# Redesigning a minibinder for a Nudix hydrolase domain-containing protein

The target is a Nudix hydrolase domain-containing protein from Bacillota.

Target sequence: MILTNKNGHVFLDFFAIQEKDIYHYIHDAPLTHSLVVAKYNAKYLLIFNKWKQYWELPGGMIDEGESPRECAERELYEETNQSIEHLQFKGLMKFKLKPDDRLEYGALYSGEIKEITAFQANEEAEEIVFWDKKSKFSNIDEIDAALLEYY

Starting binder: QITIETANGQIVTVSEDGNTIRWRRAGARPPTPEELERYIEKLEEEGKTYEAPELREVLKRMRQ

Computed backbone of the complex, before any changes:
């Protein structure tokens, strides 16, 4: 299902493929970032982005020479001080992004946190939350919230 | 709900039913437009062109 967030970014499609097959699917746009659905006791980890002032999944841009898996592991740790030993690759996300309507792919990972560690605020994340998806909780990126329903 | 401030200046809030746990920095506040602009300039210097356009839209709205 196509979904647009409040910033005009469009989630176009999701491809439940094997990780080894990523480069067979990304011919028409770059793979730029990774996102992580991290869970603890049936609660979902979100960060509050201090610059954008909304809640989003942990993740970010893939660095030069970095695999999407390494990016997912690094960004989770950097933004939340949490680690997951064995992230599961869930598939590729395809987006159309404002302002120039460029196409990008992102890699989606998930996993279970065994032990929560204390949060430390950083350059990007001001807060974290472990949210049960049931209590009222607002100002979440609409695309990221929808991803929690699938994975 | 239970709210605890840690020695590191973090505030931990657990909902009454225990289903939601939040961590935040004590005294956190939204950035000023000047702080955001400096961060955007840093990203542009580092060649992170994918992130900067979105943040410039945020900056534009802060100044309206």
């Amino acid at each position: 299902m196509i979904l647009t967030n409040k910033n005009g970014h469009v989630f176009l499609d999701f491809f439940a493929i094997q990780e080894k097959d990523i480069y067979h699917y990304i011919h028409d746009a770059p793979l730029t970032h990774s996102l992580v659905v991290a869970k603890y006791n049936a609660k979902y980890l979100l960060i509050f982005n201090k610059w954008k002032q909304y809640w989003e999944l942990p993740g970010g841009m893939i660095d030069e020479g970095e695999s999407p898996r390494e990016c997912a592991e690094r960004e989770l740790y950097e933004e939340t001080n949490q680690s997951i030993e064995h992230l599961q690759f869930k598939g590729l996300m395809k987006f159309k992004l404002k302002p120039d309507d460029r196409l990008e792919y992102g890699a989606l990972y998930s996993g279970e946190i065994k032990e929560i560690t204390a949060f430390q605020a950083n350059e990007e994340a001001e807060e974290i939350v472990f949210w049960d998806k049931k209590s009222k909780f607002s100002n979440i990126d609409e695309i990221d919230a929808a991803l929690l329903e699938y994975y | 709900q239970i709210t605890i401030e840690t020695a590191n200046g973090q505030i931990v809030t657990v909902s009454e039913d225990g289903n939601t746990i939040r961590w935040r920095r004590a005294g956190a506040r939204p950035p000023t437009p000047e702080e955001l602009e400096r961060y955007i300039e840093k990203l542009e210097e580092e060649g992170k062109t994918y992130e900067a356009p979105e943040l410039r839209e945020v900056l534009k709205r802060m100044r309206q």

Every structure and binding outcome here is a computed prediction, with no measurement behind it.

## Step 1: T20L

T20L, in the binder's third strand, leaves predicted binding about the same. Threonine hydrogen-bonds to target S135, whereas leucine rests against target V129 and W131. The polar and nonpolar contacts may be an even trade. The starting design remains the running best.

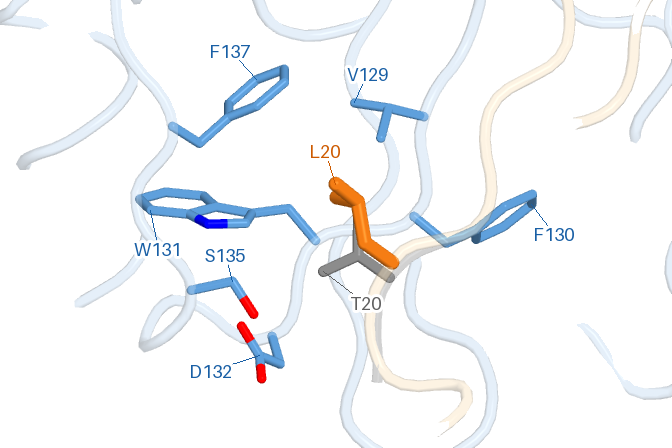
T20L, with the old side chain gray, the new one orange and target residues, including V129, W131 and S135, blue. Dashes in these pictures mark polar contacts in a single prediction; a bond that most other predictions lack is treated as absent in the text.

## Step 2: Y39F

With Y39F in the first helix, the design is predicted to bind about as well as before. Both rings lie against target W51, suggesting that the hydroxyl adds little here. Tyrosine stays.

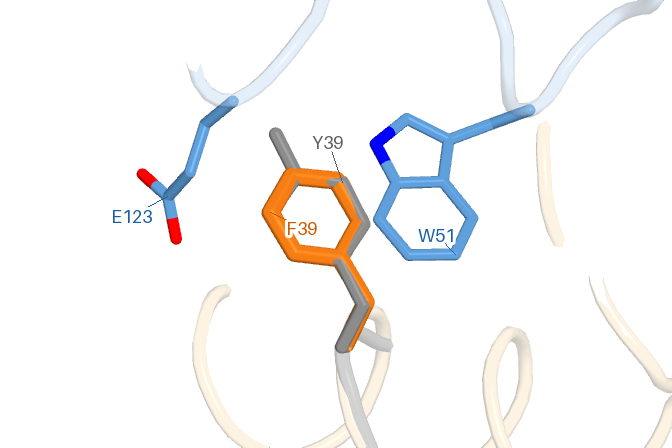
Y39F beside target W51 and E123.

## Step 3: D17E

D17E, in the second strand, is predicted to bind far better and becomes the running best. Aspartate sits near target D132, another negative charge. The longer glutamate avoids that pairing, and its backbone hydrogen-bonds to target S135. Elsewhere, binder T6 meets target Q120, and binder Q10 hydrogen-bonds to the backbone of target A121.

Less repulsion may help, but the same charge pairing also disappears in step 1 without benefit. A broader shift in how the binder sits may therefore matter more.

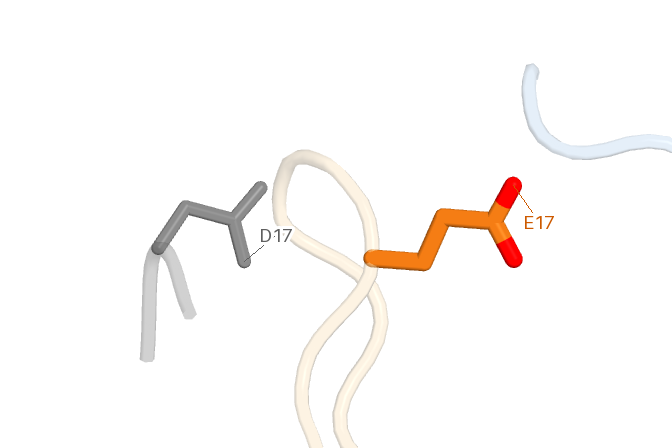
D17E, with the old binder overlaid on the new pose and no target residue near enough to draw.

## Step 4: W23F

W23F, in the third strand, is predicted to bind better and is carried forward. Both residues touch target F119, I128 and F130 and share a backbone hydrogen bond with I128. Phenylalanine reaches target I116 in place of A118, so the smaller ring may fit this hydrophobic patch more snugly.

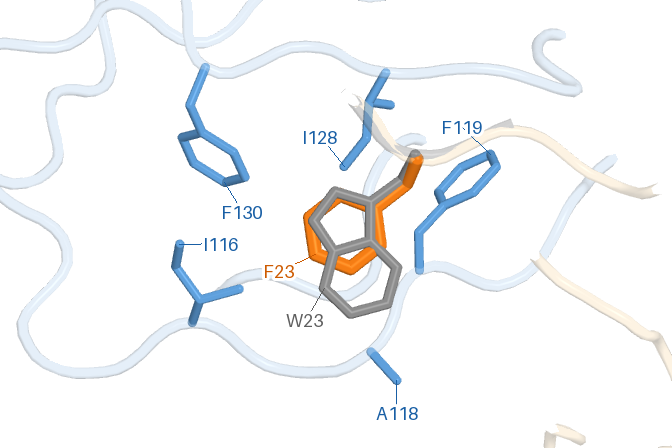
W23F among target I116, A118, F119, I128 and F130.

## Step 5: E51K

Reversing a charge in the second helix with E51K makes little difference to predicted binding. Glutamate leans on target M61, while lysine forms a salt bridge with target E124. That attraction may only repay the cost of taking charged groups out of water. The replacement is set aside.

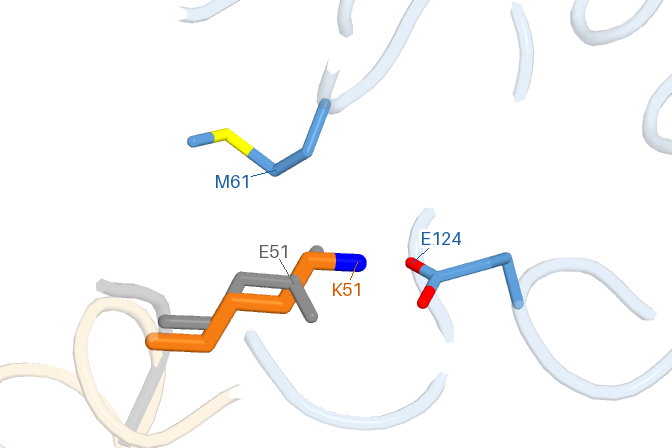
E51K near target M61 and E124.

## Step 6: R61P

Predicted binding holds steady with R61P, which is not kept. Arginine's hydrogen bond to target N7 disappears, and proline finds no lasting contact. Proline usually disrupts helices, but may be tolerated this close to the end of the chain.

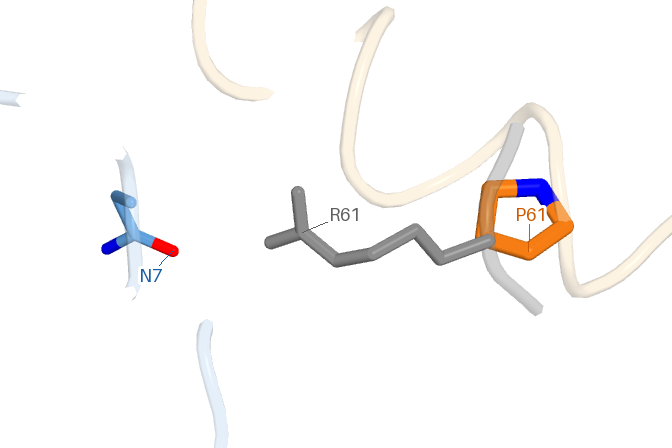
R61P with target N7.

## Step 7: E51Q

E51Q is predicted to bind much like the running best, which stands. Glutamine touches target M61 just as glutamate does. With negative, positive and neutral side chains faring alike, charge at binder position 51 seems unimportant in this background.

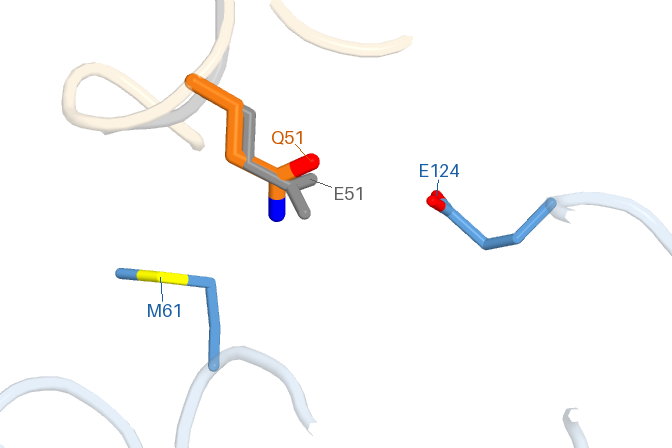
E51Q alongside target M61 and E124.

## Step 8: I4F, E17D, T20Q and R22S

Together, I4F, E17D, T20Q and R22S are predicted to bind far worse, and all are dropped. Binder D17 again sits near target D132, and the contacts with target Q120 and A121 gained in step 3 vanish. Binder S22 offers target E127 a hydrogen bond where arginine makes a salt bridge. Binder Q20 shifts its hydrogen bonding from target D132 to W131, and binder F4 has no stable partner.

Undoing step 3 is a plausible cause, though the four effects cannot be separated.

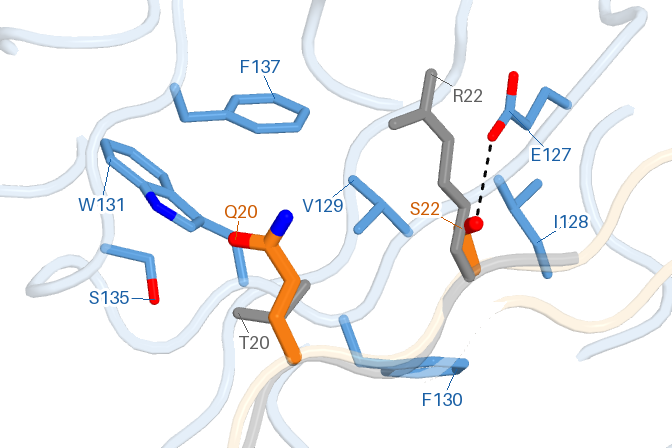
T20Q and R22S with target residues including E127, V129, W131 and F137.

## Step 9: P31A

The loop replacement P31A has no clear effect on predicted binding. Proline touches target K50 and W51, while alanine keeps only W51, so the K50 contact looks dispensable. The running best retains proline.

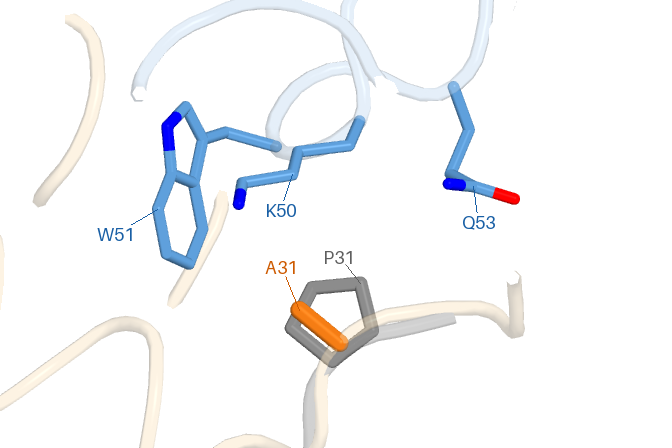
P31A beside target K50, W51 and Q53.

## Step 10: E57L

E57L, in the second helix, is predicted to bind neither better nor worse and is left behind. Leucine preserves the contact with target P99 and adds K98. This target loop may be too exposed to reward a greasier side chain.

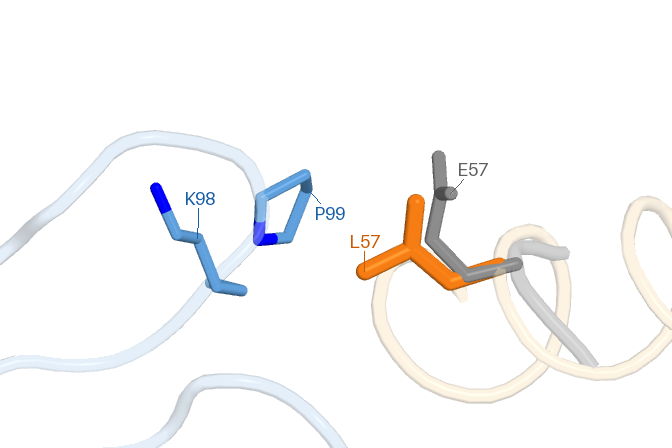
E57L next to target K98 and P99.

## Step 11: Q10V, N19Q, L36E and Y50Q

The design carrying Q10V, N19Q, L36E and Y50Q is predicted to bind far worse and is discarded. Valine cannot make binder Q10's side-chain hydrogen bond to target A121, and position 19 loses its backbone hydrogen bond to target D132. Binder E36 puts a charge against target W51, where leucine offers a nonpolar surface. Binder Q50 still touches target M61 but loses T32 and a backbone hydrogen bond to R102. Any of these changes could contribute.

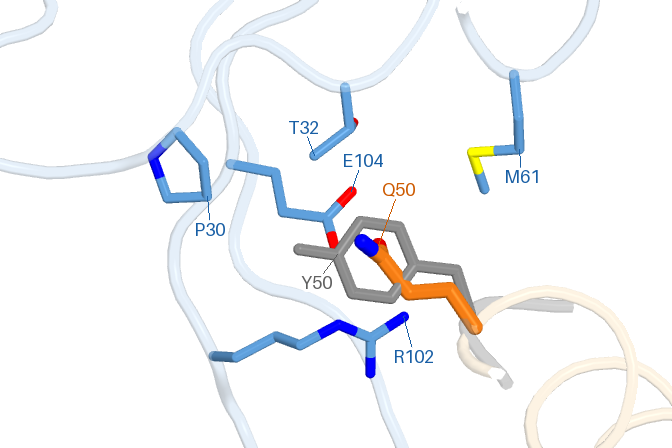
Y50Q with target P30, T32, M61, R102 and E104.

## Step 12: E46R, E51K, P53M and E54R

Combining E46R, E51K, P53M and E54R gives a design predicted to bind better, and it becomes the running best. Binder R46, K51 and R54 form salt bridges with target E123, E124 and E104, respectively. Binder K48 gains another with target D63.

There are costs too. Position 54 gives up its salt bridge with target K52 and approaches the positive target R102, and binder K42 loses its bridge to E123. Binder M53 only grazes R102, whereas proline rests on target P99.

A better match to the target's acidic residues probably outweighs these losses. No single replacement can take the credit, and E51K alone changes little in step 5.

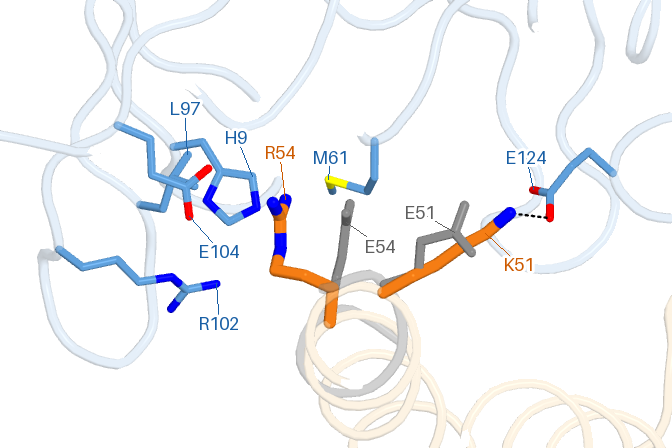
E54R and E51K, with the old binder overlaid on the new pose, near target residues including M61, R102, E104 and E124.

## Step 13: F23Y

F23Y leaves predicted binding essentially level, so phenylalanine stays. Tyrosine touches the same target residues, I116, F119, I128 and F130, and keeps the backbone pairing. The patch appears to accommodate the hydroxyl without rewarding it.

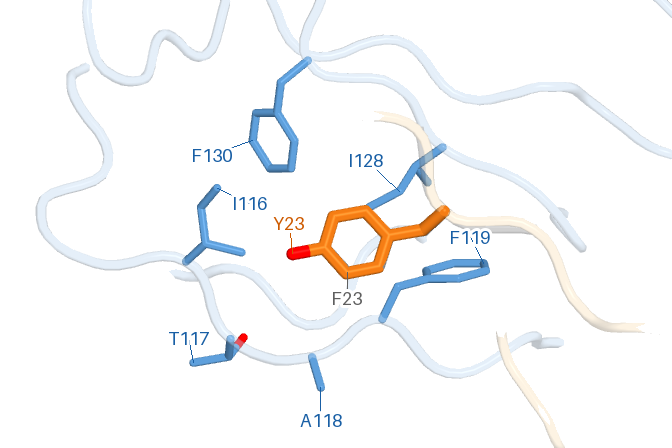
F23Y amid target residues including I116, F119, I128 and F130.

## Step 14: F23H, R24Y, L55Y and E57Q

With F23H, R24Y, L55Y and E57Q, the design is predicted to bind worse and is not adopted. The more polar histidine hydrogen-bonds to the backbone of target F119 but loses I116 and F130. Binder positions 24 and 57 lose their salt bridges with target E127 and R102. Binder Y55 adds hydrogen bonds to target N49 and E124, apparently too little to offset the combined losses.

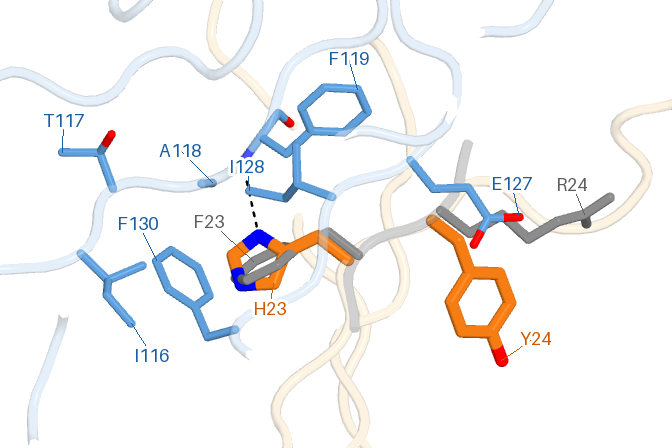
F23H and R24Y with target residues including I116, F119, E127 and F130.

## Step 15: L55Q

Predicted binding is about the same with L55Q in the second helix. Leucine only brushes target W51, while glutamine hydrogen-bonds to target E124, perhaps merely replacing a bond to water. The running best keeps leucine.

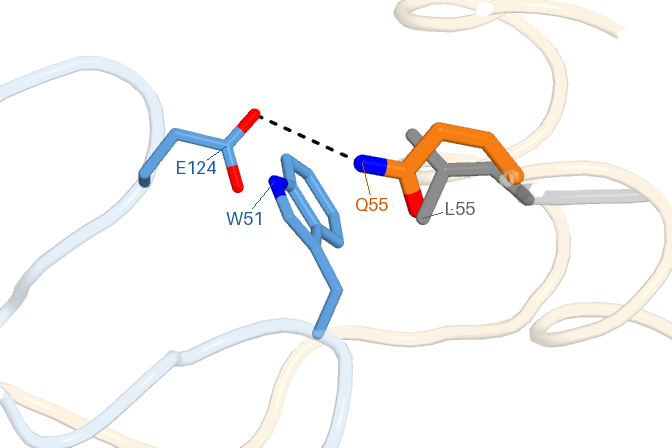
L55Q near target W51 and E124.

## Step 16: I4M

I4M, in the first strand, is predicted to bind about equally well and is not retained. Isoleucine skims target A118 and methionine makes no persistent contact, suggesting that this position lies at the fringe of the interface.

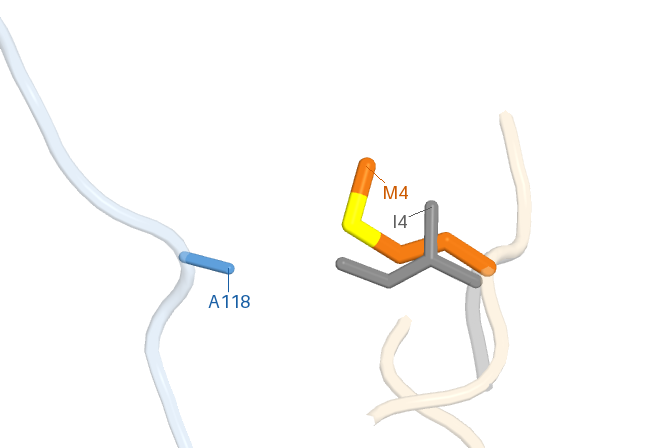
I4M with target A118.

## What the predictions favor

The overall best is the design from step 12, carrying D17E, W23F, E46R, E51K, P53M and E54R. It is predicted to bind far better than the start, and its interface is modelled with confidence.

Final binder: QITIETANGQIVTVSEEGNTIRFRRAGARPPTPEELERYIEKLEERGKTYKAMRLREVLKRMRQ

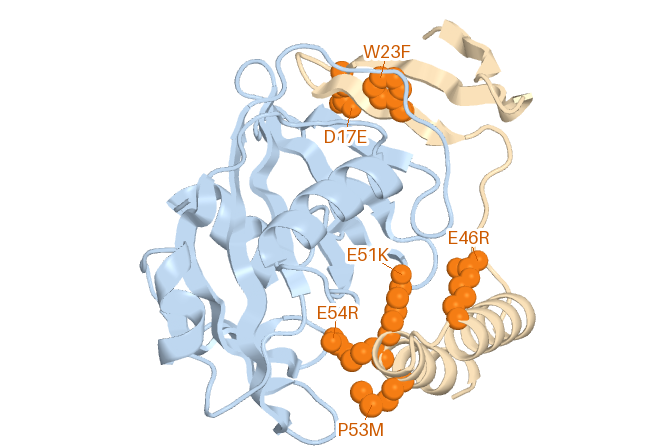
The whole final complex, with the target pale blue, the binder pale orange and side chains that differ from the start as orange spheres.

The predictions favor a binder whose third strand pairs with the target's backbone, joining binder I21, F23 and R25 to target F130, I128 and E126. At position 23, phenylalanine or tyrosine suits the hydrophobic patch, while tryptophan does less well. Glutamate is strongly preferred to aspartate at binder position 17, and comes with a hydrogen bond from binder Q10 to target A121.

On the helices, the favored design presents positive side chains at positions 46, 51 and 54 to target E123, E124 and E104, a benefit seen only as a group that includes P53M. It also keeps binder L36 and an aromatic ring at 39 against target W51, and binder Y50 against target T32 and M61.

The predictions argue against aspartate at binder position 17. More tentatively, since these replacements come in groups, they discourage histidine at 23, a charge at 36, and removing binder Q10, R22, R24 or Y50. The single replacements tried at binder positions 4, 20, 31, 39, 51, 55, 57 and 61 change little, so one extra contact is not enough reason to expect better binding.